Biochemist: The target is a CZB domain-containing protein from Maritimibacter: MSAIILAGQINAALDAHAKWKQRLNTAIERGHCDSSPSDIACDDKCAFGKWLHGDAMPQTVRDGVPYQVTKRLHAEFHKTAGQVATLVEAGDRVGARHVLTTEYAERSDKLSRALNKWRSELMMPA

The starting nanobody, numbered sequentially, is: QVQLQESGGGLVQAGGSLRLSCAASRSLDDFFNMNWYRQPPGMQRELVATIFSDGTADYADSVKGRFTISRDRARNTVYLQMNSLKPEDTGVYYCNAVDALDAFGIARDYWGQGTQVTVSS

Co-folded model of the target and the binder:
């Protein structure tokens, strides 16, 4: 798997990451999520997660720290997004906003930084 | 439901060219990305090329500079132009479409039946 393909997938993840806060804000305002909270919480049903966990991922990449960190933070990102969605569907707008601005925001920032760092390392000369 | 139909495979001499086609039963704009995979004889399926909804393309190192993924939105068709073919490019080539809102949205994969490419030395 080339550095170019890895970087492309990372770019797609960064683009999705940038959109997800607003989508969760919209769900809070509407009191309804377009997807179930359990689906949102899963880190292996999304396009990036399927790629990240997929059989095409070389062992040398899987053994690397950037992959391991990204995999954990991606799972945590989805878990906190699912927590927001659960509270939205329960009618707890105040609780949903609290998770969005605290736990979700923290994990979202960490994931964004990990993705940027991984992309930067892939593009460095050997 | 989405149907993908590959065509354009065949037997070709090393150094030759082929163009694979993948006709989709829905608008290409419905998909997050579309991909070509290949499965060499006795090996695991591997990703060859990706085209994203904005037209950006990525390639495996083994085909970079020789293969080009492209699309025709009017015909709902994705292409793989394969130039300077090598015996190592032999395999079954599969079209794949990923239906997702974005990289973190729930994804549904659609697969074609595959088309055989055989490169003789």
């Amino acid at each position: 798997m080339s550095a170019i393909i890895l970087a492309g997938q990372i770019n797609a993840a960064l683009d999705a990451h940038a959109k997800w806060k607003q989508r969760l804000n919209t769900a809070i305002e509407r009191g309804h999520c377009d997807s179930s909270p359990s689906d949102i919480a899963c880190d292996d049903k999304c396009a990036f997660g399927k790629w990240l966990h997929g059989d095409a991922m070389p062992q040398t990449v899987r053994d690397g720290v950037p992959y391991q960190v990204t995999k954990r933070l991606h799972a945590e990102f989805h878990k906190t997004a699912g927590q927001v969605a659960t509270l939205v569907e329960a009618g707890d707008r105040v609780g949903a906003r609290h998770v969005l601005t605290t736990e979700y925001a923290e994990r979202s920032d960490k994931l964004s930084r990990a993705l940027n760092k991984w992309r930067s390392e892939l593009m460095m000369p050997a | 439901q989405v149907q993908l139909q590959e065509s354009g495979g065949g037997l070709v001499q090393a150094g030759g060219s082929l163009r694979l086609s993948c006709a989709a039963s829905r608008s290409l704009d419905d998909f997050f990305n579309m991909n070509w995979y290949r499965q060499p004889p006795g090996m695991q399926r591997e990703l060859v090329a990706t085209i994203f909804s904005d037209g950006t393309a990525d390639y495996a190192d083994s085909v970079k500079g020789r293969f080009t993924i492209s699309r025709d939105r009017a015909r709902n068709t994705v292409y793989l132009q394969m130039n300077s073919l090598k015996p190592e490019d032999t395999g079954v080539y599969y079209c794949n479409a990923v239906d997702a809102l974005d990289a973190f949205g729930i994804a549904r994969d659609y697969w074609g039946q595959g088309t055989q490419v055989t490169v003789s030395s």

Structural biologist: The structures are computed rather than measured, so read every effect on binding as a prediction.

Biochemist: Binder Tyr59 in CDR2 makes a backbone hydrogen bond to target Ser2, and Gly105 in CDR3 pairs its backbone with that of target Ala47. Does Tyr59Glu/Gly105Ser reduce predicted binding?

Structural biologist: No, it increases it, and this variant becomes the working design. Ser105 keeps the backbone bond and adds a hydrogen bond to target Arg23, while Glu59 has no steady contact. Elsewhere, binder Phe32, Phe52 and Asp58 pick up target Ala12, Gln9 and Ser2, respectively. The serine's new bond may help, but neither edit is isolated.

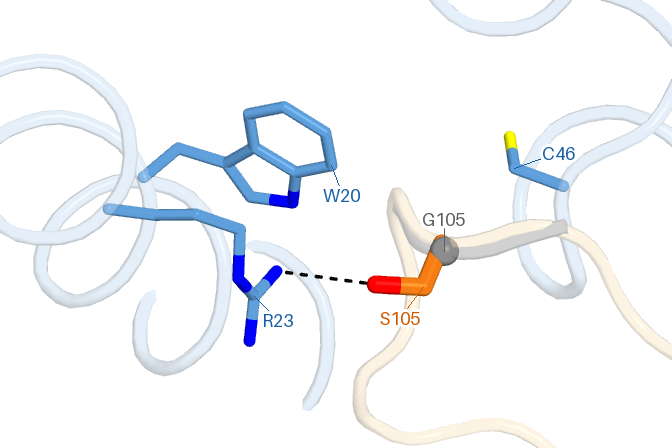
Gly105Ser near target Trp20, Arg23 and Cys46, with the old side chain gray, the new one orange and target residues blue. In every panel, a dashed line is a polar contact in that particular model; some don't hold up in repeat predictions, and the text doesn't count them.

Biochemist: Binder Asn33 in CDR1 grazes target Gln9, and Leu101 in CDR3 grazes Arg23. Binder Phe104 sits in a pocket of target Ala13, Ala16, His17, Trp20, Phe48, His74, Phe77 and Leu111. Before I order Asn33Asp/Leu101Phe/Phe104Met, is it expected to hurt binding?

Structural biologist: Yes, predicted binding suffers badly, and no reliable complex emerges. Flexible methionine may fill that pocket less well than a ring, though the other edits could share the blame.

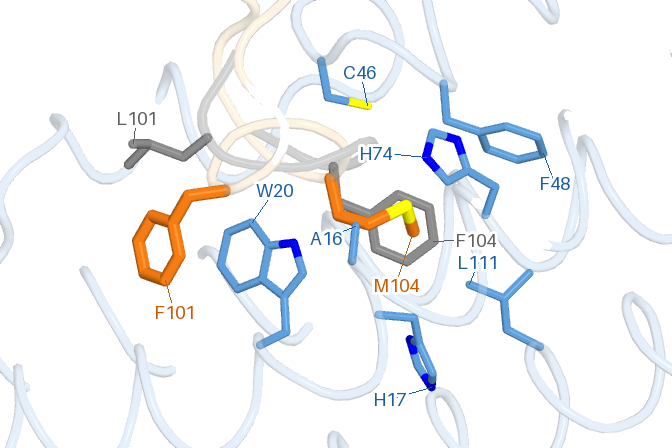
Phe104Met and Leu101Phe, with target residues including His17, Trp20 and Phe48.

Biochemist: Take binder Leu101 alone, with its glancing contact to target Arg23. What does Leu101Glu do to predicted affinity?

Structural biologist: Raises it, so Glu101 joins the working design. It forms a salt bridge with Arg23, and binder Ile106 now also rests against target Lys45. A carboxylate probably suits the positively charged arginine better than leucine's hydrocarbon does.

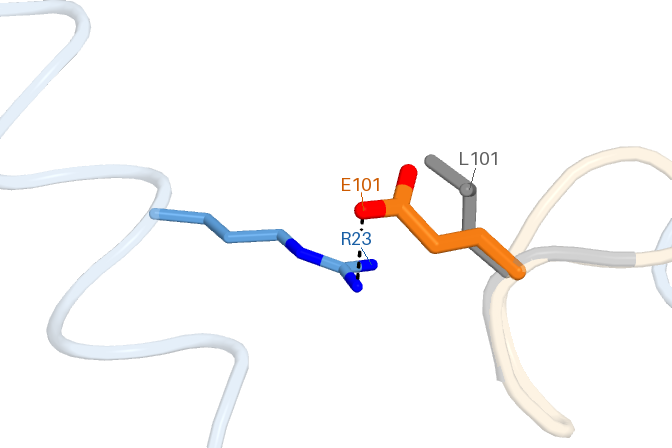
Leu101Glu beside target Arg23.

Biochemist: Binder Phe104 fills the pocket around target His17, Trp20 and Phe77. Does Phe104Ile reduce modelled binding?

Structural biologist: Yes, sharply, and the binder has no dependable placement. Hydrophobicity alone seems insufficient: short, branched isoleucine probably cannot match a flat ring against those aromatic walls.

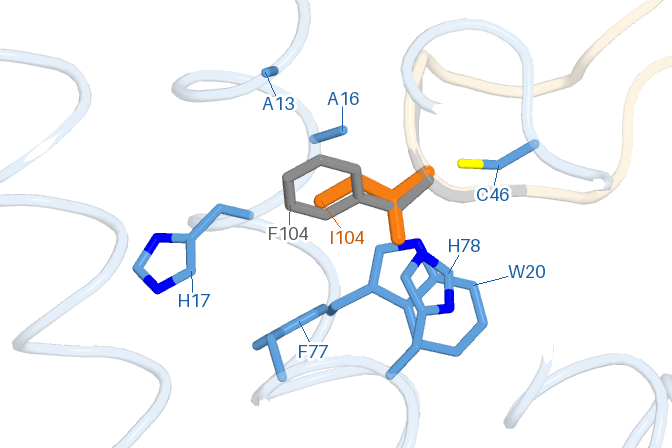
Phe104Ile among target residues including His17, Trp20 and Phe77.

Biochemist: Binder Phe32 contacts target Gln9, Ala12 and Ala47. In CDR3, Ala103 touches target Ala12 and bonds backbone to backbone with Ala47 and Phe48, while Ile106 lies against Asp39 and Lys45. Before Phe32Gly/Ala103Gly/Ile106Val goes on the order sheet, should I expect it to hurt?

Structural biologist: Yes, predicted binding falls steeply, with no convincing pose. Every edit removes nonpolar surface, and the glycines may loosen their loops, but I cannot separate the effects.

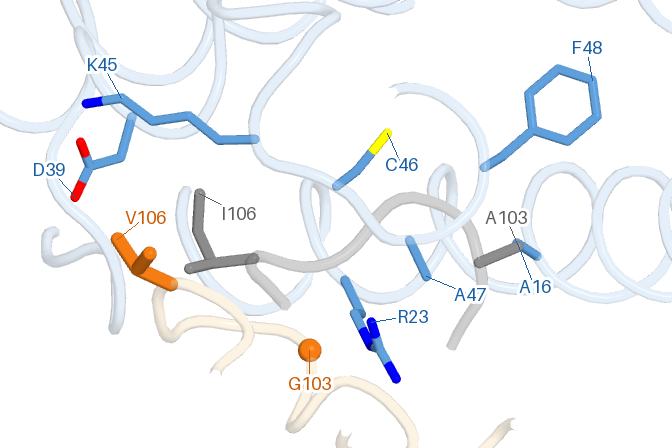
Ala103Gly and Ile106Val laid onto the earlier design's pose, near target Asp39, Lys45, Ala47 and Phe48.

Biochemist: Binder Asp58 in CDR2 hydrogen-bonds to target Ser2 and touches Ile5. Tell me what Asp58Arg does to predicted affinity.

Structural biologist: Leaves it about unchanged, so the working design keeps Asp58. Arginine trades those contacts for packing on target Ile4. Binder Asp61 meets target Ser2, while binder Phe32 loses Gln9. The exchanges may balance, suggesting that a negative charge is not essential here.

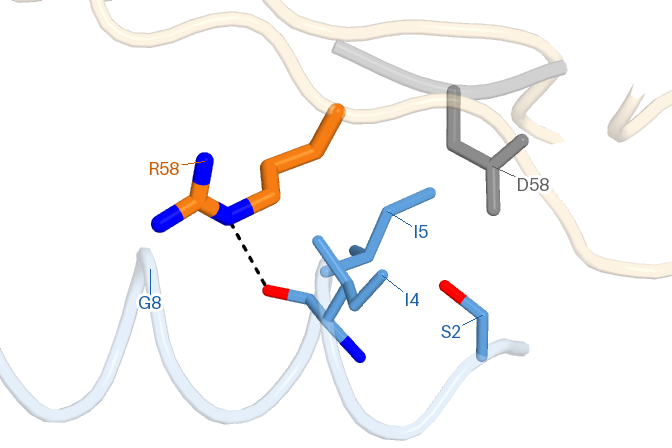
Asp58Arg near target Ser2, Ile4, Ile5 and Gly8.

Biochemist: Binder Phe32 rests on target Gln9, Ala12 and Ala47, Phe104 occupies the pocket, and Ser105 bonds to target Arg23 and the Ala47 backbone. Does Phe32Leu/Phe104Tyr/Ser105Thr reduce computed binding?

Structural biologist: No, it increases it, and all of these edits enter the working design. Tyr104 keeps the pocket contacts except Leu111 and adds a hydrogen bond to target His17. Thr105 retains the backbone bond and exchanges Arg23 for packing against Trp20. Leu32 only brushes Ala47. A ring with a polar partner and threonine's extra methyl are plausible contributors, though neither is isolated.

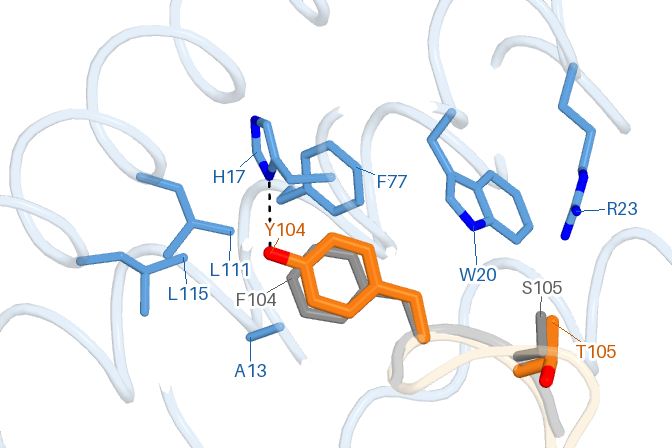
Phe104Tyr and Ser105Thr, with target residues including His17, Trp20, Arg23 and Phe77.

Biochemist: Binder Tyr104 now fills the pocket and bonds to target His17. Before I order Tyr104Leu, is it predicted to hurt binding?

Structural biologist: Yes, severely. Leucine still sits in the pocket and makes a backbone hydrogen bond to target Trp20, but loses Ala13, His74 and the His17 bond. Binder Asp102 also loses its bond to Trp20, and Thr105 its backbone bond to Ala47. Poorer filling of the pocket apparently unsettles the surrounding loop.

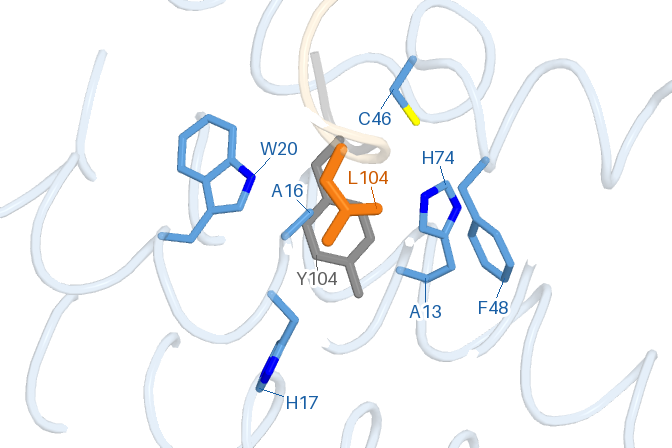
Tyr104Leu among target residues including Ala13, His17, Trp20 and His74.

Biochemist: Staying with binder Tyr104, its pocket packing and its bond to target His17, what does Tyr104Gln do to predicted affinity?

Structural biologist: Lowers it greatly, leaving no trustworthy pose. Glutamine can form hydrogen bonds, but probably cannot replace the ring's broad packing surface.

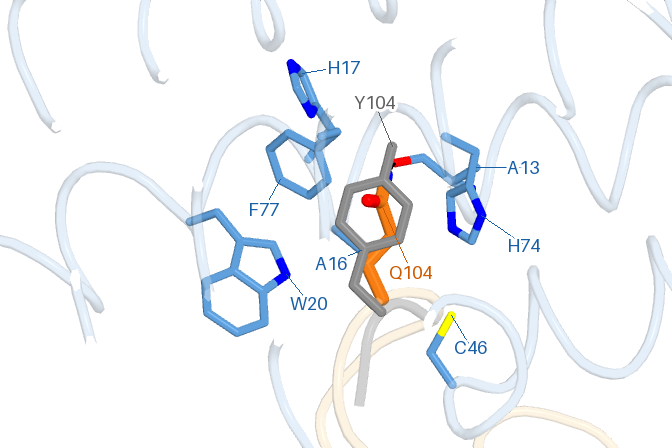
Tyr104Gln among target residues including His17, Trp20 and Phe77.

Biochemist: Binder Asn33 skims target Gln9. In CDR2, Phe52 covers target Ile5, Gly8 and Gln9, while Asp58 bonds to Ser2 and touches Ile4 and Ile5. Does Asn33Leu/Phe52Met/Asp58Met reduce predicted binding?

Structural biologist: Yes, heavily, and the complex becomes uncertain. Glycine leaves a flat patch on the target's first helix that may suit Phe52's ring better than methionine, but any of these edits could be responsible.

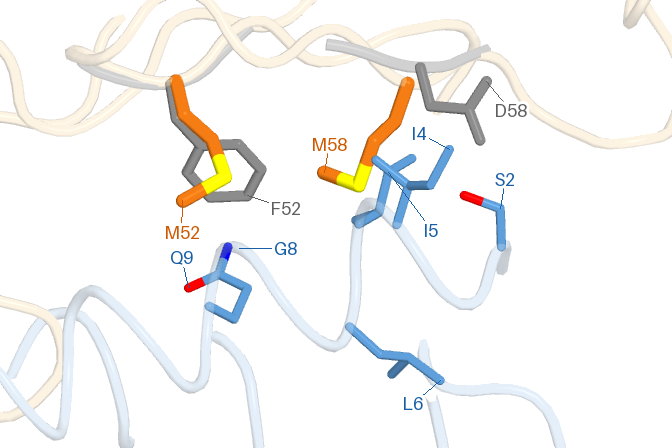
Asp58Met and Phe52Met laid onto the earlier design's pose, near target Ser2, Ile5, Gly8 and Gln9.

Biochemist: Binder Phe52 lies on that helix. Asp102 in CDR3 touches target Ala16, hydrogen-bonds to Trp20 and forms a salt bridge with Arg23, and Thr105 contacts Trp20 and the Ala47 backbone. Before I order Phe52Asn/Asp102Gln/Thr105Met, is it expected to hurt?

Structural biologist: Yes, predicted binding is far weaker, without a credible pose. The variant removes a ring, neutralizes a salt-bridging charge and lengthens a side chain beside the pocket. Each could be costly.

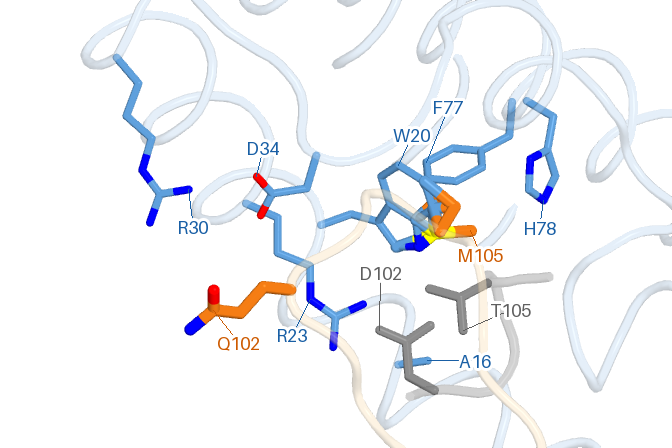
Thr105Met and Asp102Gln, with target residues including Ala16, Trp20 and Arg23.

Biochemist: Back to binder Tyr104, enclosed by target His17, Trp20 and their neighbours. Tell me what Tyr104Arg does to modelled affinity.

Structural biologist: Lowers it drastically, and no binding mode is well supported. Arginine has a flat end, but burying its charge in a largely nonpolar pocket is probably expensive.

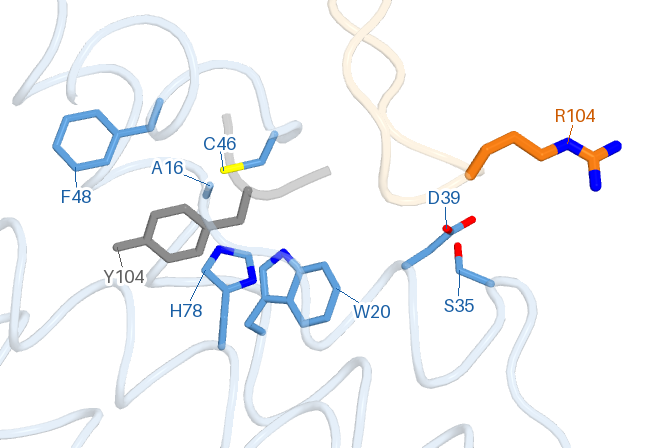
Tyr104Arg laid onto the earlier design's pose, near target residues including Trp20, Asp39 and Phe48.

Biochemist: Binder Val98 in CDR3 makes only faint contact with target Ala47. Does Val98Glu reduce predicted binding?

Structural biologist: Yes, by a wide margin, even though glutamate packs against Ala47 and forms a salt bridge with target Lys50. Those contacts don't explain the drop. Perhaps the charge is costly to shield from water, or repels binder Asp109, which already pairs with Lys50.

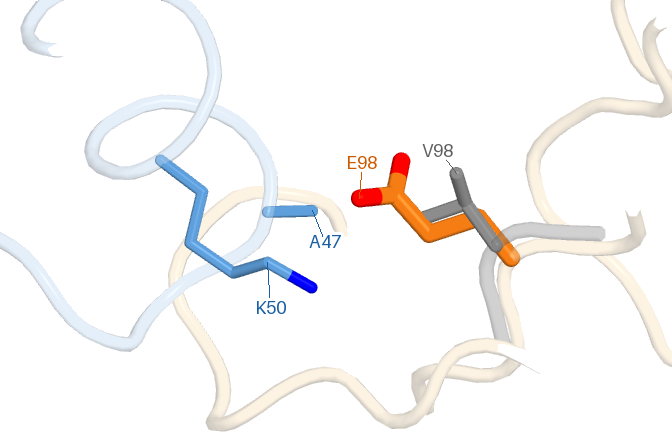
Val98Glu beside target Ala47 and Lys50.

Biochemist: Binder Asp102 engages target Ala16, Trp20 and Arg23, Thr105 meets Trp20 and Ala47, and Ile106 leans on Asp39 and Lys45. Before I order Asp102Asn/Thr105Gly/Ile106Gly, is it predicted to hurt?

Structural biologist: Yes, very much, and the pose is unresolved. Asparagine cannot make the salt bridge, and adjacent glycines remove packing and probably make CDR3 floppier. Their separate costs are unknown.

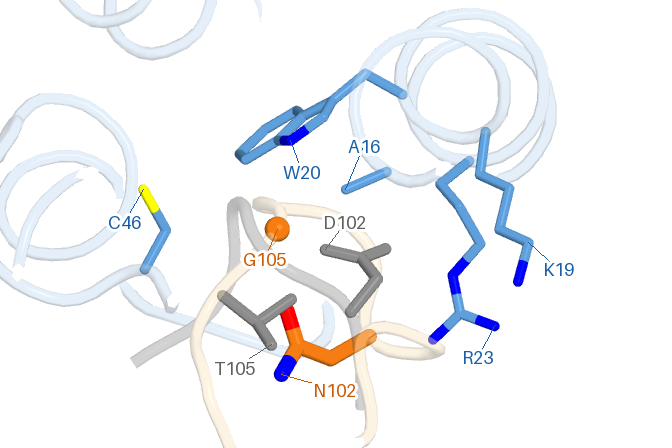
Thr105Gly and Asp102Asn, with target residues including Ala16, Trp20 and Arg23.

Biochemist: Binder Asp58 contacts target Ser2, Ile4 and Ile5, and Asp109 in CDR3 has its salt bridge to target Lys50. What does Asp58Glu/Asp109Glu do to predicted affinity?

Structural biologist: Lowers it substantially. Glu109 keeps the bridge. Glu58 still touches Ile4 and Ile5, but swaps the Ser2 bond for bonds to the backbone of target Ile5 and Gly8. Binder Thr50 and Phe52 both lose Ile5. CDR2 may sit less well, but longer arginine was tolerated at 58, so length alone is no explanation, and Glu109 may contribute.

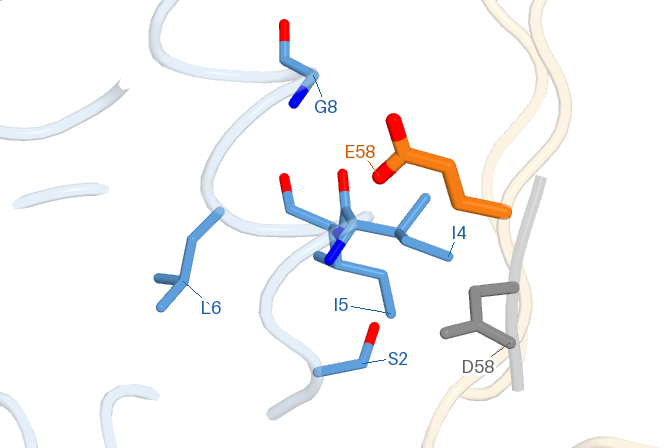
Asp58Glu near target Ser2, Ile4, Ile5 and Gly8.

Biochemist: Binder Asn33 and CDR2's Thr56 lightly touch target Gln9 and Ile4, respectively, and Tyr104 holds the pocket. Does Asn33His/Thr56Met/Tyr104Arg reduce computed binding?

Structural biologist: Yes, greatly, with no reliable pose. Tyr104Arg alone does the same, so it could account for the result, and we learn little about the other edits.

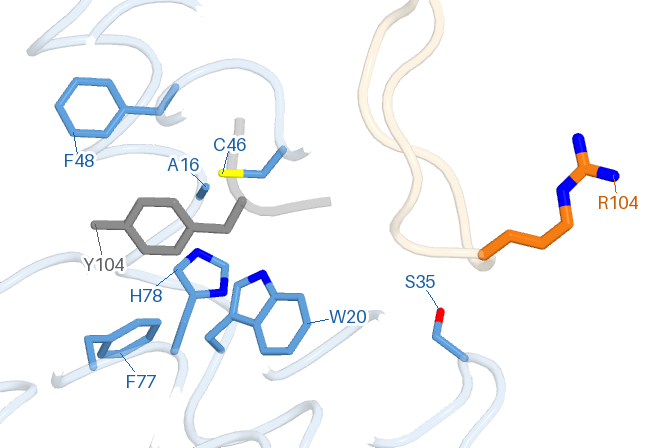
Tyr104Arg laid onto the earlier design's pose, near target residues including Trp20, Phe48 and Phe77.

Biochemist: Which design comes out best overall?

Structural biologist: The working design, carrying Phe32Leu/Tyr59Glu/Leu101Glu/Phe104Tyr/Gly105Thr relative to the start. It is predicted to bind far better, with a confidently modelled interface: QVQLQESGGGLVQAGGSLRLSCAASRSLDDFLNMNWYRQPPGMQRELVATIFSDGTADEADSVKGRFTISRDRARNTVYLQMNSLKPEDTGVYYCNAVDAEDAYTIARDYWGQGTQVTVSS

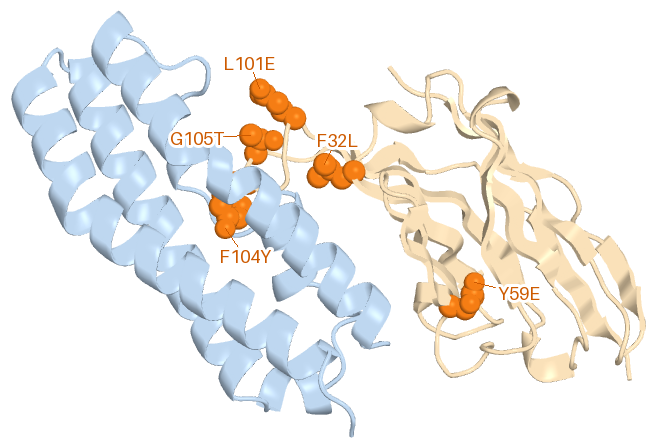
The whole final complex, with the target pale blue, the binder pale orange and side chains that differ from the start as orange spheres.

Biochemist: So what does this target want from a binder?

Structural biologist: Above all, the predictions favor an aromatic ring at binder position 104, in the pocket around target His17, Trp20, Phe48 and Phe77. Phenylalanine fits, and tyrosine adds a bond to His17. They also favor acidic residues at binder 101 and 102 facing target Arg23. The best design keeps compact Ala103, Thr105 and Ala107, whose backbones bond to the target's stretch from Lys45 to Phe48. Binder Ile106 packs alongside, and Asp109 pairs with target Lys50. In CDR2, Thr50, Phe52 and Asp58 cover the target's first helix, with arginine tolerated at 58.

The predictions argue against aliphatic, amide or charged replacements for the ring at 104, and against glutamate at 98, despite its salt bridge. More tentatively, since these edits come only in combinations, they discourage removing the Phe52 ring, neutralizing Asp102, lengthening Asp58 and Asp109 together, or adding glycines to CDR3.